# Designing a nanobody against a protein-disulfide isomerase

The target is protein-disulfide isomerase from Psychromonas: MSSELYFIYDSHCPWSYAATPLVVALTEAFPEMELHAWHCANYDGGNSVGFNTIKAVERESDVTFSQEYVRFADSPKNSIISANLLTWVATKQSDKFLPVLEALQHEHFVNGNSLGKKIDFNELAEDLKLSIPNKVFKEELSKDAMFVQSEISDLQAFMGTAAFPALLLVHNDNAVLLNHAQYIGAPESIVADVQKQLQD

The starting nanobody, numbered sequentially along its chain, is: EVQLVESGGGLVQAGGSLGLSCSASGLTSPILIMGWYRQAPGKQREFVARILAIRNTKYADTVKGRFTISRDNAKNTVYLQMNSLKPEDTAVYYCSSQDSGFEKYWGQGTLVTVSS

The predicted pose of the binder on its target:
Amino acid sequence: MSSELYFIYDSHCPWSYAATPLVVALTEAFPEMELHAWHCANYDGGNSVGFNTIKAVERESDVTFSQEYVRFADSPKNSIISANLLTWVATKQSDKFLPVLEALQHEHFVNGNSLGKKIDFNELAEDLKLSIPNKVFKEELSKDAMFVQSEISDLQAFMGTAAFPALLLVHNDNAVLLNHAQYIGAPESIVADVQKQLQD
Amino acid sequence: EVQLVESGGGLVQAGGSLGLSCSASGLTSPILIMGWYRQAPGKQREFVARILAIRNTKYADTVKGRFTISRDNAKNTVYLQMNSLKPEDTAVYYCSSQDSGFEKYWGQGTLVTVSS
């Protein structure tokens, strides 16, 4: 009841993809813990991921990248529509948030779907049985996604870091910034360490 | 040296209200979390409420709906508005904080007595 996890991420970010299993493990182990998952919309069509980043994530974690995705590692990425969608799901369909995030990441990193334009989401939305409002598919941040950007900026200022992905655990009046790099090679290992934190 | 100073404690009749404040001084880093604990005579210190710099709040079940925590980030001050007070709320109330380096600080406490 008094435990919260803040997850700052981008669904097109390979390190966020590697960190997602940690969030899944924690929410499964601690079902009363509130998840605040905030998409930071880092990719707007002007920047790319790069092959060296993909290699680093493969080396340090168990996540999978398809050849179809890897071939376009240097292509600019656009996560704006994904940010709108995931913010809407987190707000209006919160019980579906992690399944939807995992499905988006699978489509992007494993099936090679760019997820940059409305048409890229048609099959995914049908498969997940989501009645997505049209405002999500604009090529600009929705009002709710823009509000999330201000929340991220405020939290990062007080945490003293703008790095992402970020996992901030808050239990009562105690906060810990969890080092995702320590766990992405064996995600279940985070559960024992967090359980010790919650026994306060 | 970081110091937390509570104020606003006193004697109040059951059903009444009281406002506490706590100011932080000597800071070298921004304050991430501010909160309140309380300790009644012969009992363990218990969590009351906390507020993040982004103003997200949590309350103990025993005070939910009666107490309101707020903060002024510019003044590094946290407030606790206590309404519908009960004799069971009689305790020393302690301010706590955690800075962005995750260092924890405690105040000296302020006594709240609720008479029946």

None of these binders has been made or tested, so every structure and binding effect here is a prediction.

Design 1. Two replacements in the binder's CDR2 loop, p.Leu52Arg and p.Ala53Phe, bring a large predicted loss. Leu52 originally rests against target Tyr6, and Ala53 against target Phe158. The variant cannot be placed reliably, and either the new charge or the added bulk could be responsible.

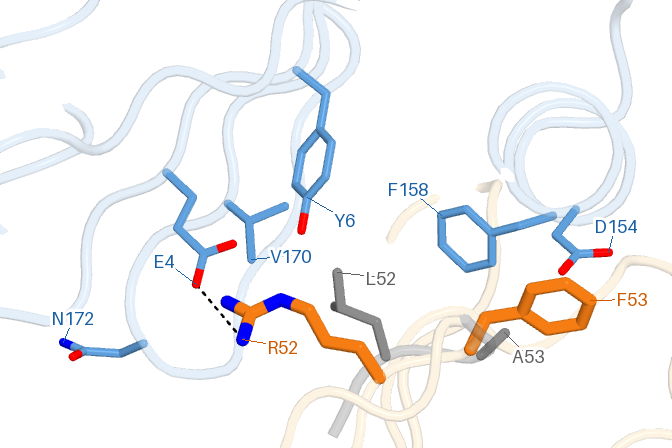
Replacements p.Leu52Arg and p.Ala53Phe near target Tyr6 and Phe158, with old side chains gray, new ones orange and target residues blue. These views use one predicted model apiece and draw its polar contacts as dashes; the text follows the consensus of the predictions, so the two can differ.

Design 2. With p.Phe102Asn in CDR3, computed binding goes down sharply. The binder's phenylalanine covers target Leu168, Ala175, Val176 and Leu177. A small polar amide probably cannot stand in for a ring on this hydrophobic patch, though there is no dependable model of the new complex.

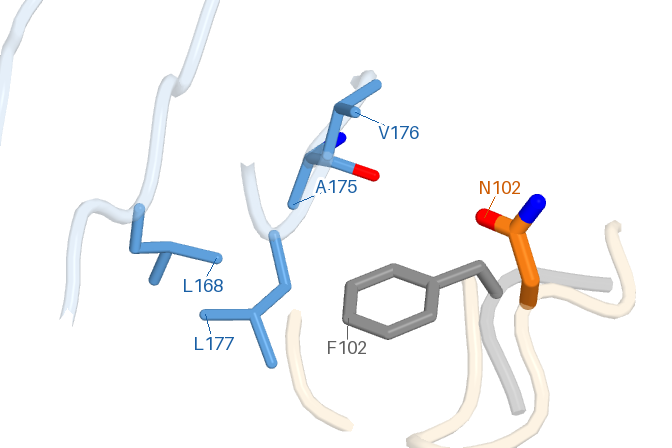
Replacement p.Phe102Asn beside target Leu168, Ala175, Val176 and Leu177.

Design 3. The CDR2 replacement p.Ala53Val is expected to hurt. Alanine's methyl group lies against target Phe158, and branched valine may crowd that spot, but its placement is uncertain.

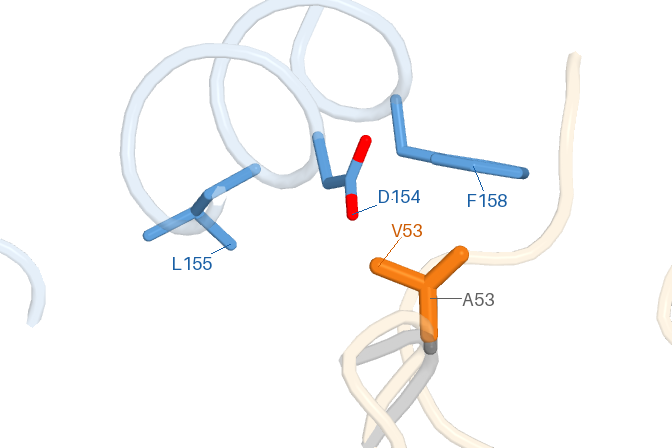
Replacement p.Ala53Val with target Asp154, Leu155 and Phe158.

Design 4. In CDR3, p.Ser100Leu is predicted to destabilize the complex greatly. Serine sits against target Met159, a seemingly suitable partner for leucine. The larger side chain may not fit, although no trustworthy structure emerges to show it. The starting nanobody remains the running best.

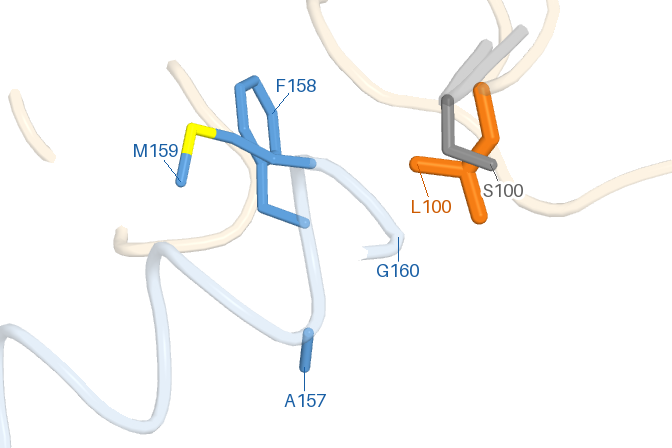
Replacement p.Ser100Leu alongside target Ala157 through Gly160.

Design 5. Making p.Ala53Gly in CDR2 yields a large predicted gain and a new running best. Without the methyl group, this position only grazes target Phe158. Binder Ile54 takes up contact with that ring, leaving target Asp154 and Leu155, while binder Leu52 reaches target Leu155 and binder Arg55 forms a salt bridge with target Glu151. Glycine's size or backbone freedom probably lets the loop settle against the target helix.

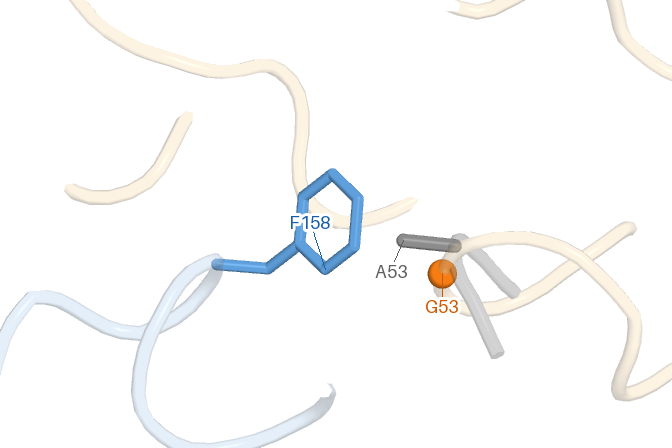
Replacement p.Ala53Gly next to target Phe158.

Design 6. Together, p.Leu52Phe and p.Ile54Leu in CDR2 are expected to hurt badly. Phe52 keeps leucine's contacts with target Tyr6 and Leu155 and adds Leu168 and Val170, while binder position 54 stays on target Phe158. Binder Arg71 and Asn73 lose that ring, but the contacts do not clearly explain so large a drop.

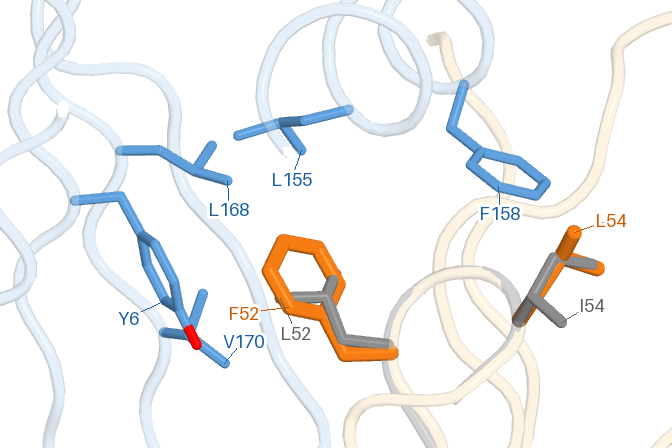
Replacements p.Leu52Phe and p.Ile54Leu among target Tyr6, Leu155, Phe158, Leu168 and Val170.

Design 7. Pairing p.Gly53Leu in CDR2 with p.Ser100Arg in CDR3 sends computed binding far down. Small residues beside target Phe158 and Met159 both become bulky, and no convincing binding arrangement results. Crowding would fit the earlier results at both positions, though their effects cannot be separated here.

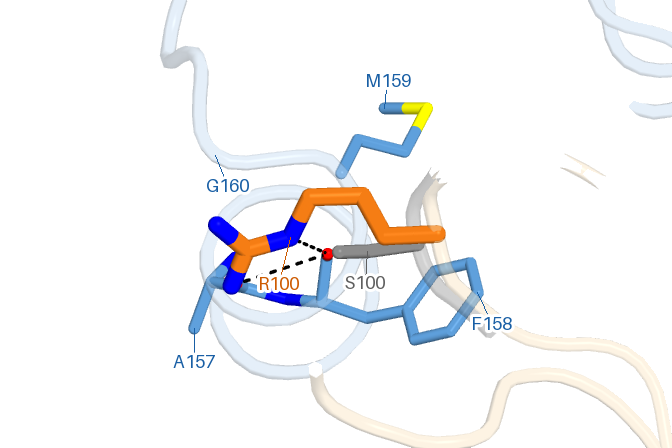
Replacement p.Ser100Arg near target Phe158 and Met159.

Design 8. The combination of p.Arg50Lys in CDR2 and p.Ser96Phe in CDR3 gives a large predicted loss. Lysine preserves arginine's salt bridge to target Glu4 and hydrogen bond to the target Asn172 backbone, but leaves target Asp173. Phenylalanine trades serine's hydrogen bond to that aspartate for nonpolar contact, plausibly a poor exchange beside a carboxylate. Either replacement could contribute.

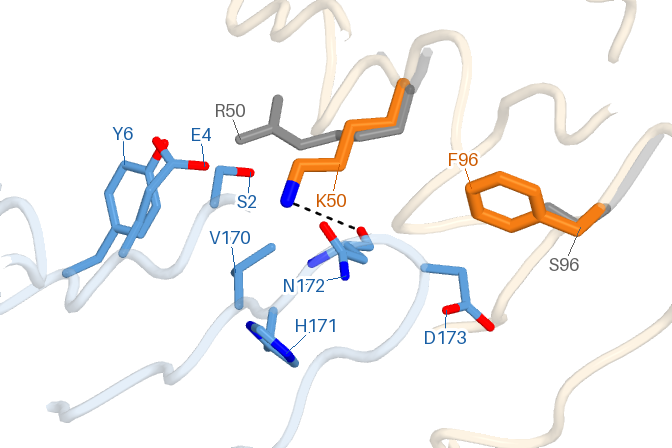
Replacements p.Arg50Lys and p.Ser96Phe with target Glu4, Asn172 and Asp173.

Design 9. In CDR1, p.Pro30Leu and p.Ile33Leu are expected to help, and both join the running best. Proline only brushes target Ala157 and Phe158, whereas Leu30 rests against the ring. Binder position 33 keeps target Asp173 but loses Ala175, and the binder's framework Tyr37 loses its hydrogen bond to that aspartate. Better hydrophobic cover of Phe158 may outweigh these losses, but neither replacement is tried alone.

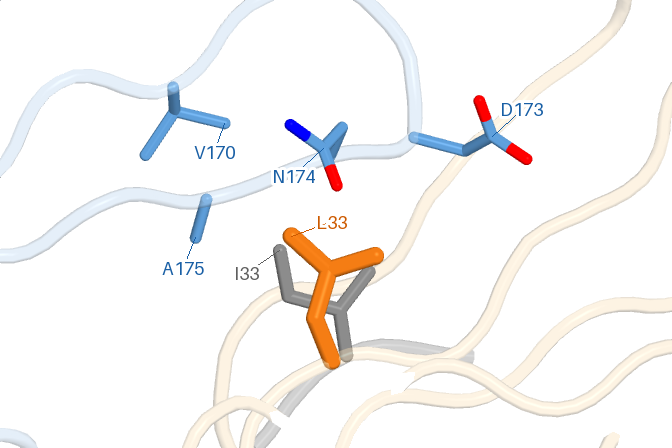
Replacement p.Ile33Leu near target Val170, Asp173, Asn174 and Ala175.

Design 10. After p.Lys104His in CDR3, computed binding goes down steeply. Lysine makes both a salt bridge and a backbone hydrogen bond with target Asp173. Histidine still touches it but hydrogen-bonds to target Asn174 instead. Shorter and mostly neutral, it probably cannot make up for the lost charge pair.

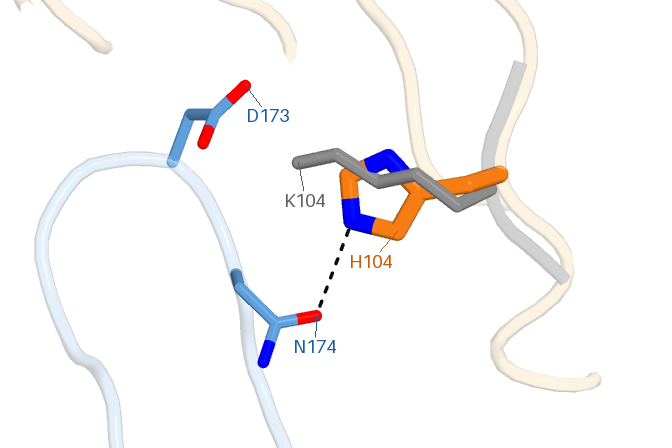
Replacement p.Lys104His beside target Asp173 and Asn174.

Design 11. On its own, p.Arg50Tyr in CDR2 is predicted to destabilize the complex. Tyrosine retains contact with target Val170, Asn172 and Asp173 but loses the salt bridge to target Glu4, suggesting that charge matters here beyond simply filling space.

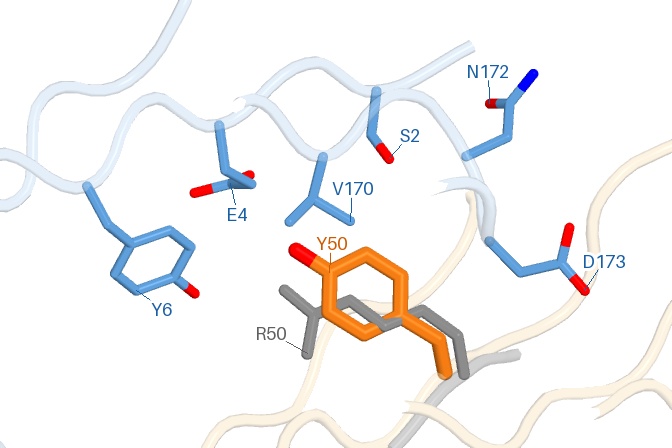
Replacement p.Arg50Tyr with target Glu4, Val170, Asn172 and Asp173.

Design 12. With p.Arg55Gly and p.Asn56Met in CDR2, computed binding goes up, and the pair is carried into the running best. Arginine's salt bridges to target Glu151 and Asp154 disappear, as does asparagine's hydrogen bond to target Tyr6. Glycine makes no lasting contact, and methionine just skims target Tyr6, His36 and Trp38. These local changes do not explain the gain. It may arise elsewhere, since binder Arg50 recovers its hydrogen bond to the target Asn172 backbone and CDR1 adds contacts with target Ala157 and Asn174.

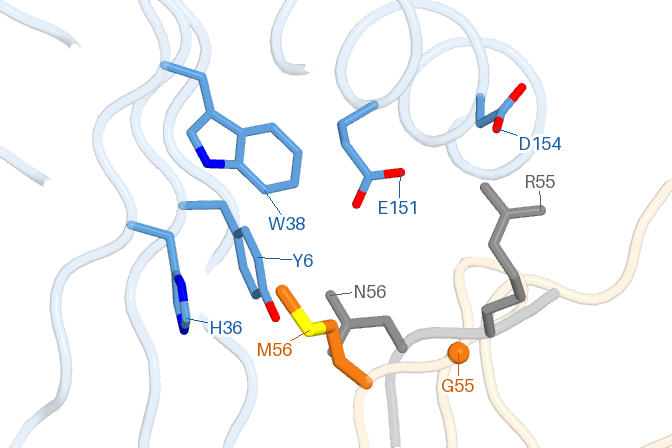
Replacements p.Arg55Gly and p.Asn56Met near target Tyr6, His36, Trp38, Glu151 and Asp154.

Design 13. Combining p.Leu32Ile in CDR1 with p.Phe102Val in CDR3 produces a heavy predicted loss. Leu32 normally meets target Phe158, while binder Phe102 spans target Met159, Leu168 and Ala175 through Leu177. The variant's position on the target is unresolved. Losing the ring is a plausible cause, as in design 2, but isoleucine's different branching may also matter.

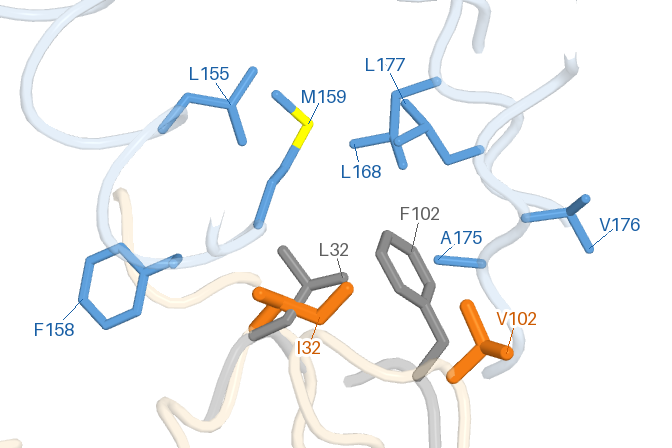
Replacements p.Leu32Ile and p.Phe102Val, laid onto the earlier design's pose, near target Phe158, Met159, Leu168 and Leu177.

Design 14. The single CDR1 replacement p.Leu32Phe is expected to hurt greatly. Leucine contacts only target Phe158, while phenylalanine also reaches Leu155, Met159, Leu168 and Ala175. The new ring may compete for space with binder Phe102, which uses much of the same patch and now loses target Val176.

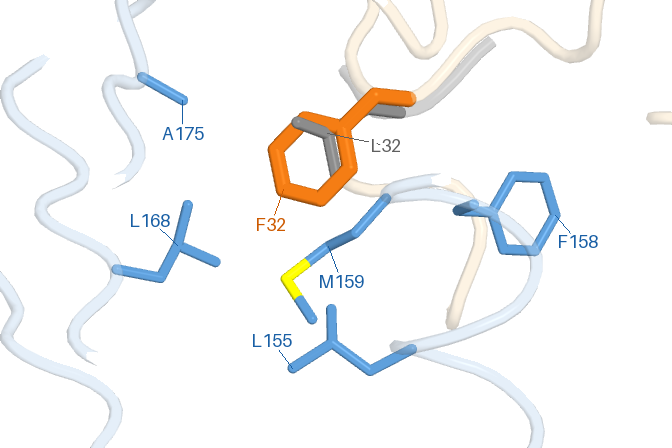
Replacement p.Leu32Phe among target Leu155, Phe158, Met159, Leu168 and Ala175.

Design 15. Introducing p.Arg50Gln in CDR2 and p.Phe102Tyr in CDR3 is predicted to destabilize the complex severely. Glutamine hydrogen-bonds to the target Asp173 backbone but gives up the salt bridge to target Glu4. Tyrosine bonds to the target Met159 backbone while leaving target Leu168 and Val176. The new hydrogen bonds apparently fail to repay the lost charge pairing, hydrophobic contact, or both.

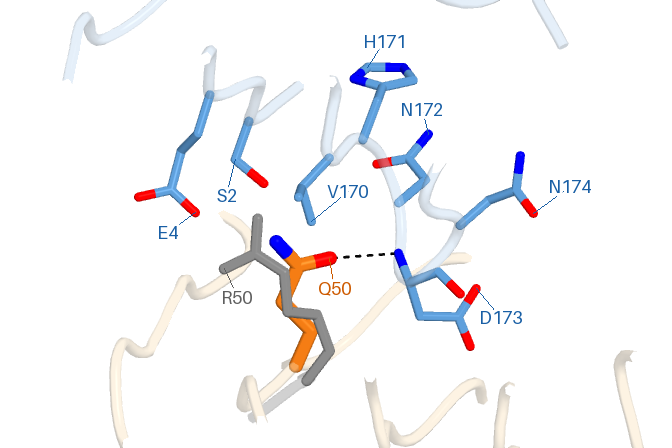
Replacement p.Arg50Gln beside target Glu4, Asn172 and Asp173.

Design 16. For p.Leu33Val in CDR1 with p.Gly53Ala in CDR2, the result is a large predicted loss. The shorter valine keeps target Asp173 but loses Asn174, and alanine puts a methyl group back against target Phe158. Reversing design 5 probably costs something, although valine's share is unknown.

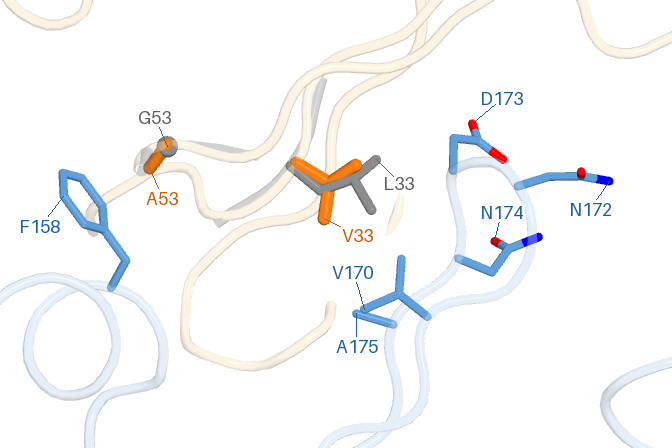
Replacements p.Leu33Val and p.Gly53Ala with target Phe158, Asp173 and Asn174.

Design 17. When p.Leu30Ile in CDR1 accompanies p.Ile54Asp in CDR2, computed binding goes down. Both positions still touch target Phe158, but the first loses target Ala157 and the second loses target Trp38, Asp154 and Leu155. A carboxylate seems ill suited to a largely hydrophobic surface that already holds an aspartate, though this pair does not isolate its effect.

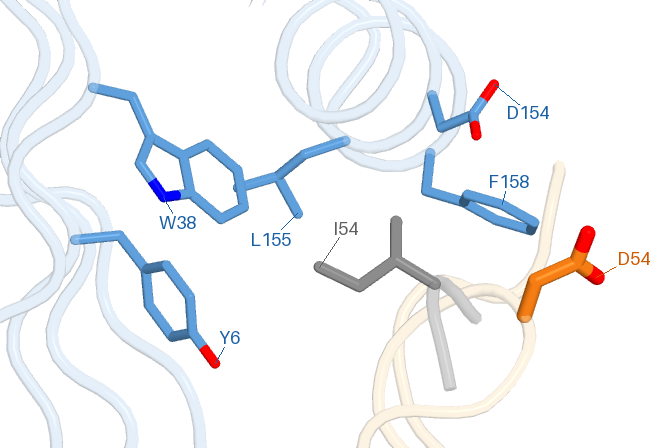
Replacement p.Ile54Asp near target Trp38, Asp154, Leu155 and Phe158.

The best overall is design 12, a large predicted gain over the start, with a confidently modelled interface. It carries p.Pro30Leu, p.Ile33Leu, p.Ala53Gly, p.Arg55Gly and p.Asn56Met.

Its sequence is: EVQLVESGGGLVQAGGSLGLSCSASGLTSLILLMGWYRQAPGKQREFVARILGIGMTKYADTVKGRFTISRDNAKNTVYLQMNSLKPEDTAVYYCSSQDSGFEKYWGQGTLVTVSS

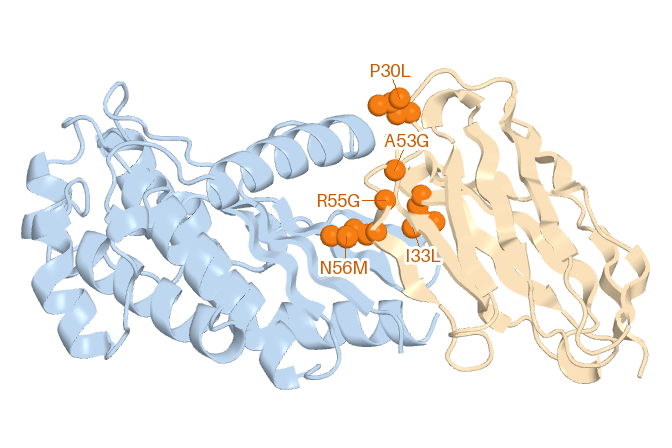
The final complex, with the target pale blue, the binder pale orange and side chains that differ from the start as orange spheres.

Against this target, the predictions favor moderately sized aliphatic side chains around Phe158 on the target helix, supplied by binder Leu30, Leu32 and Ile54, with glycine at binder position 53. On the target's strands, they favor binder Leu52 against Tyr6 and Val170, and binder Phe102 across Leu168 and Ala175 through Leu177.

The polar part of the modelled interface calls for positive charges and hydrogen bonds. Binder Arg50 pairs with target Glu4, while binder Lys104 and Ser96 hold target Asp173. Binder Lys58 and Gln98 also engage target Glu34 and the Ala175 backbone, respectively, though neither is varied.

The predictions argue against removing the charge at binder positions 50 or 104, giving up phenylalanine at 102, or adding bulk at 32, 53 or 100. Fit appears to matter more than reach, since a larger side chain can touch more of this target and still lower computed binding.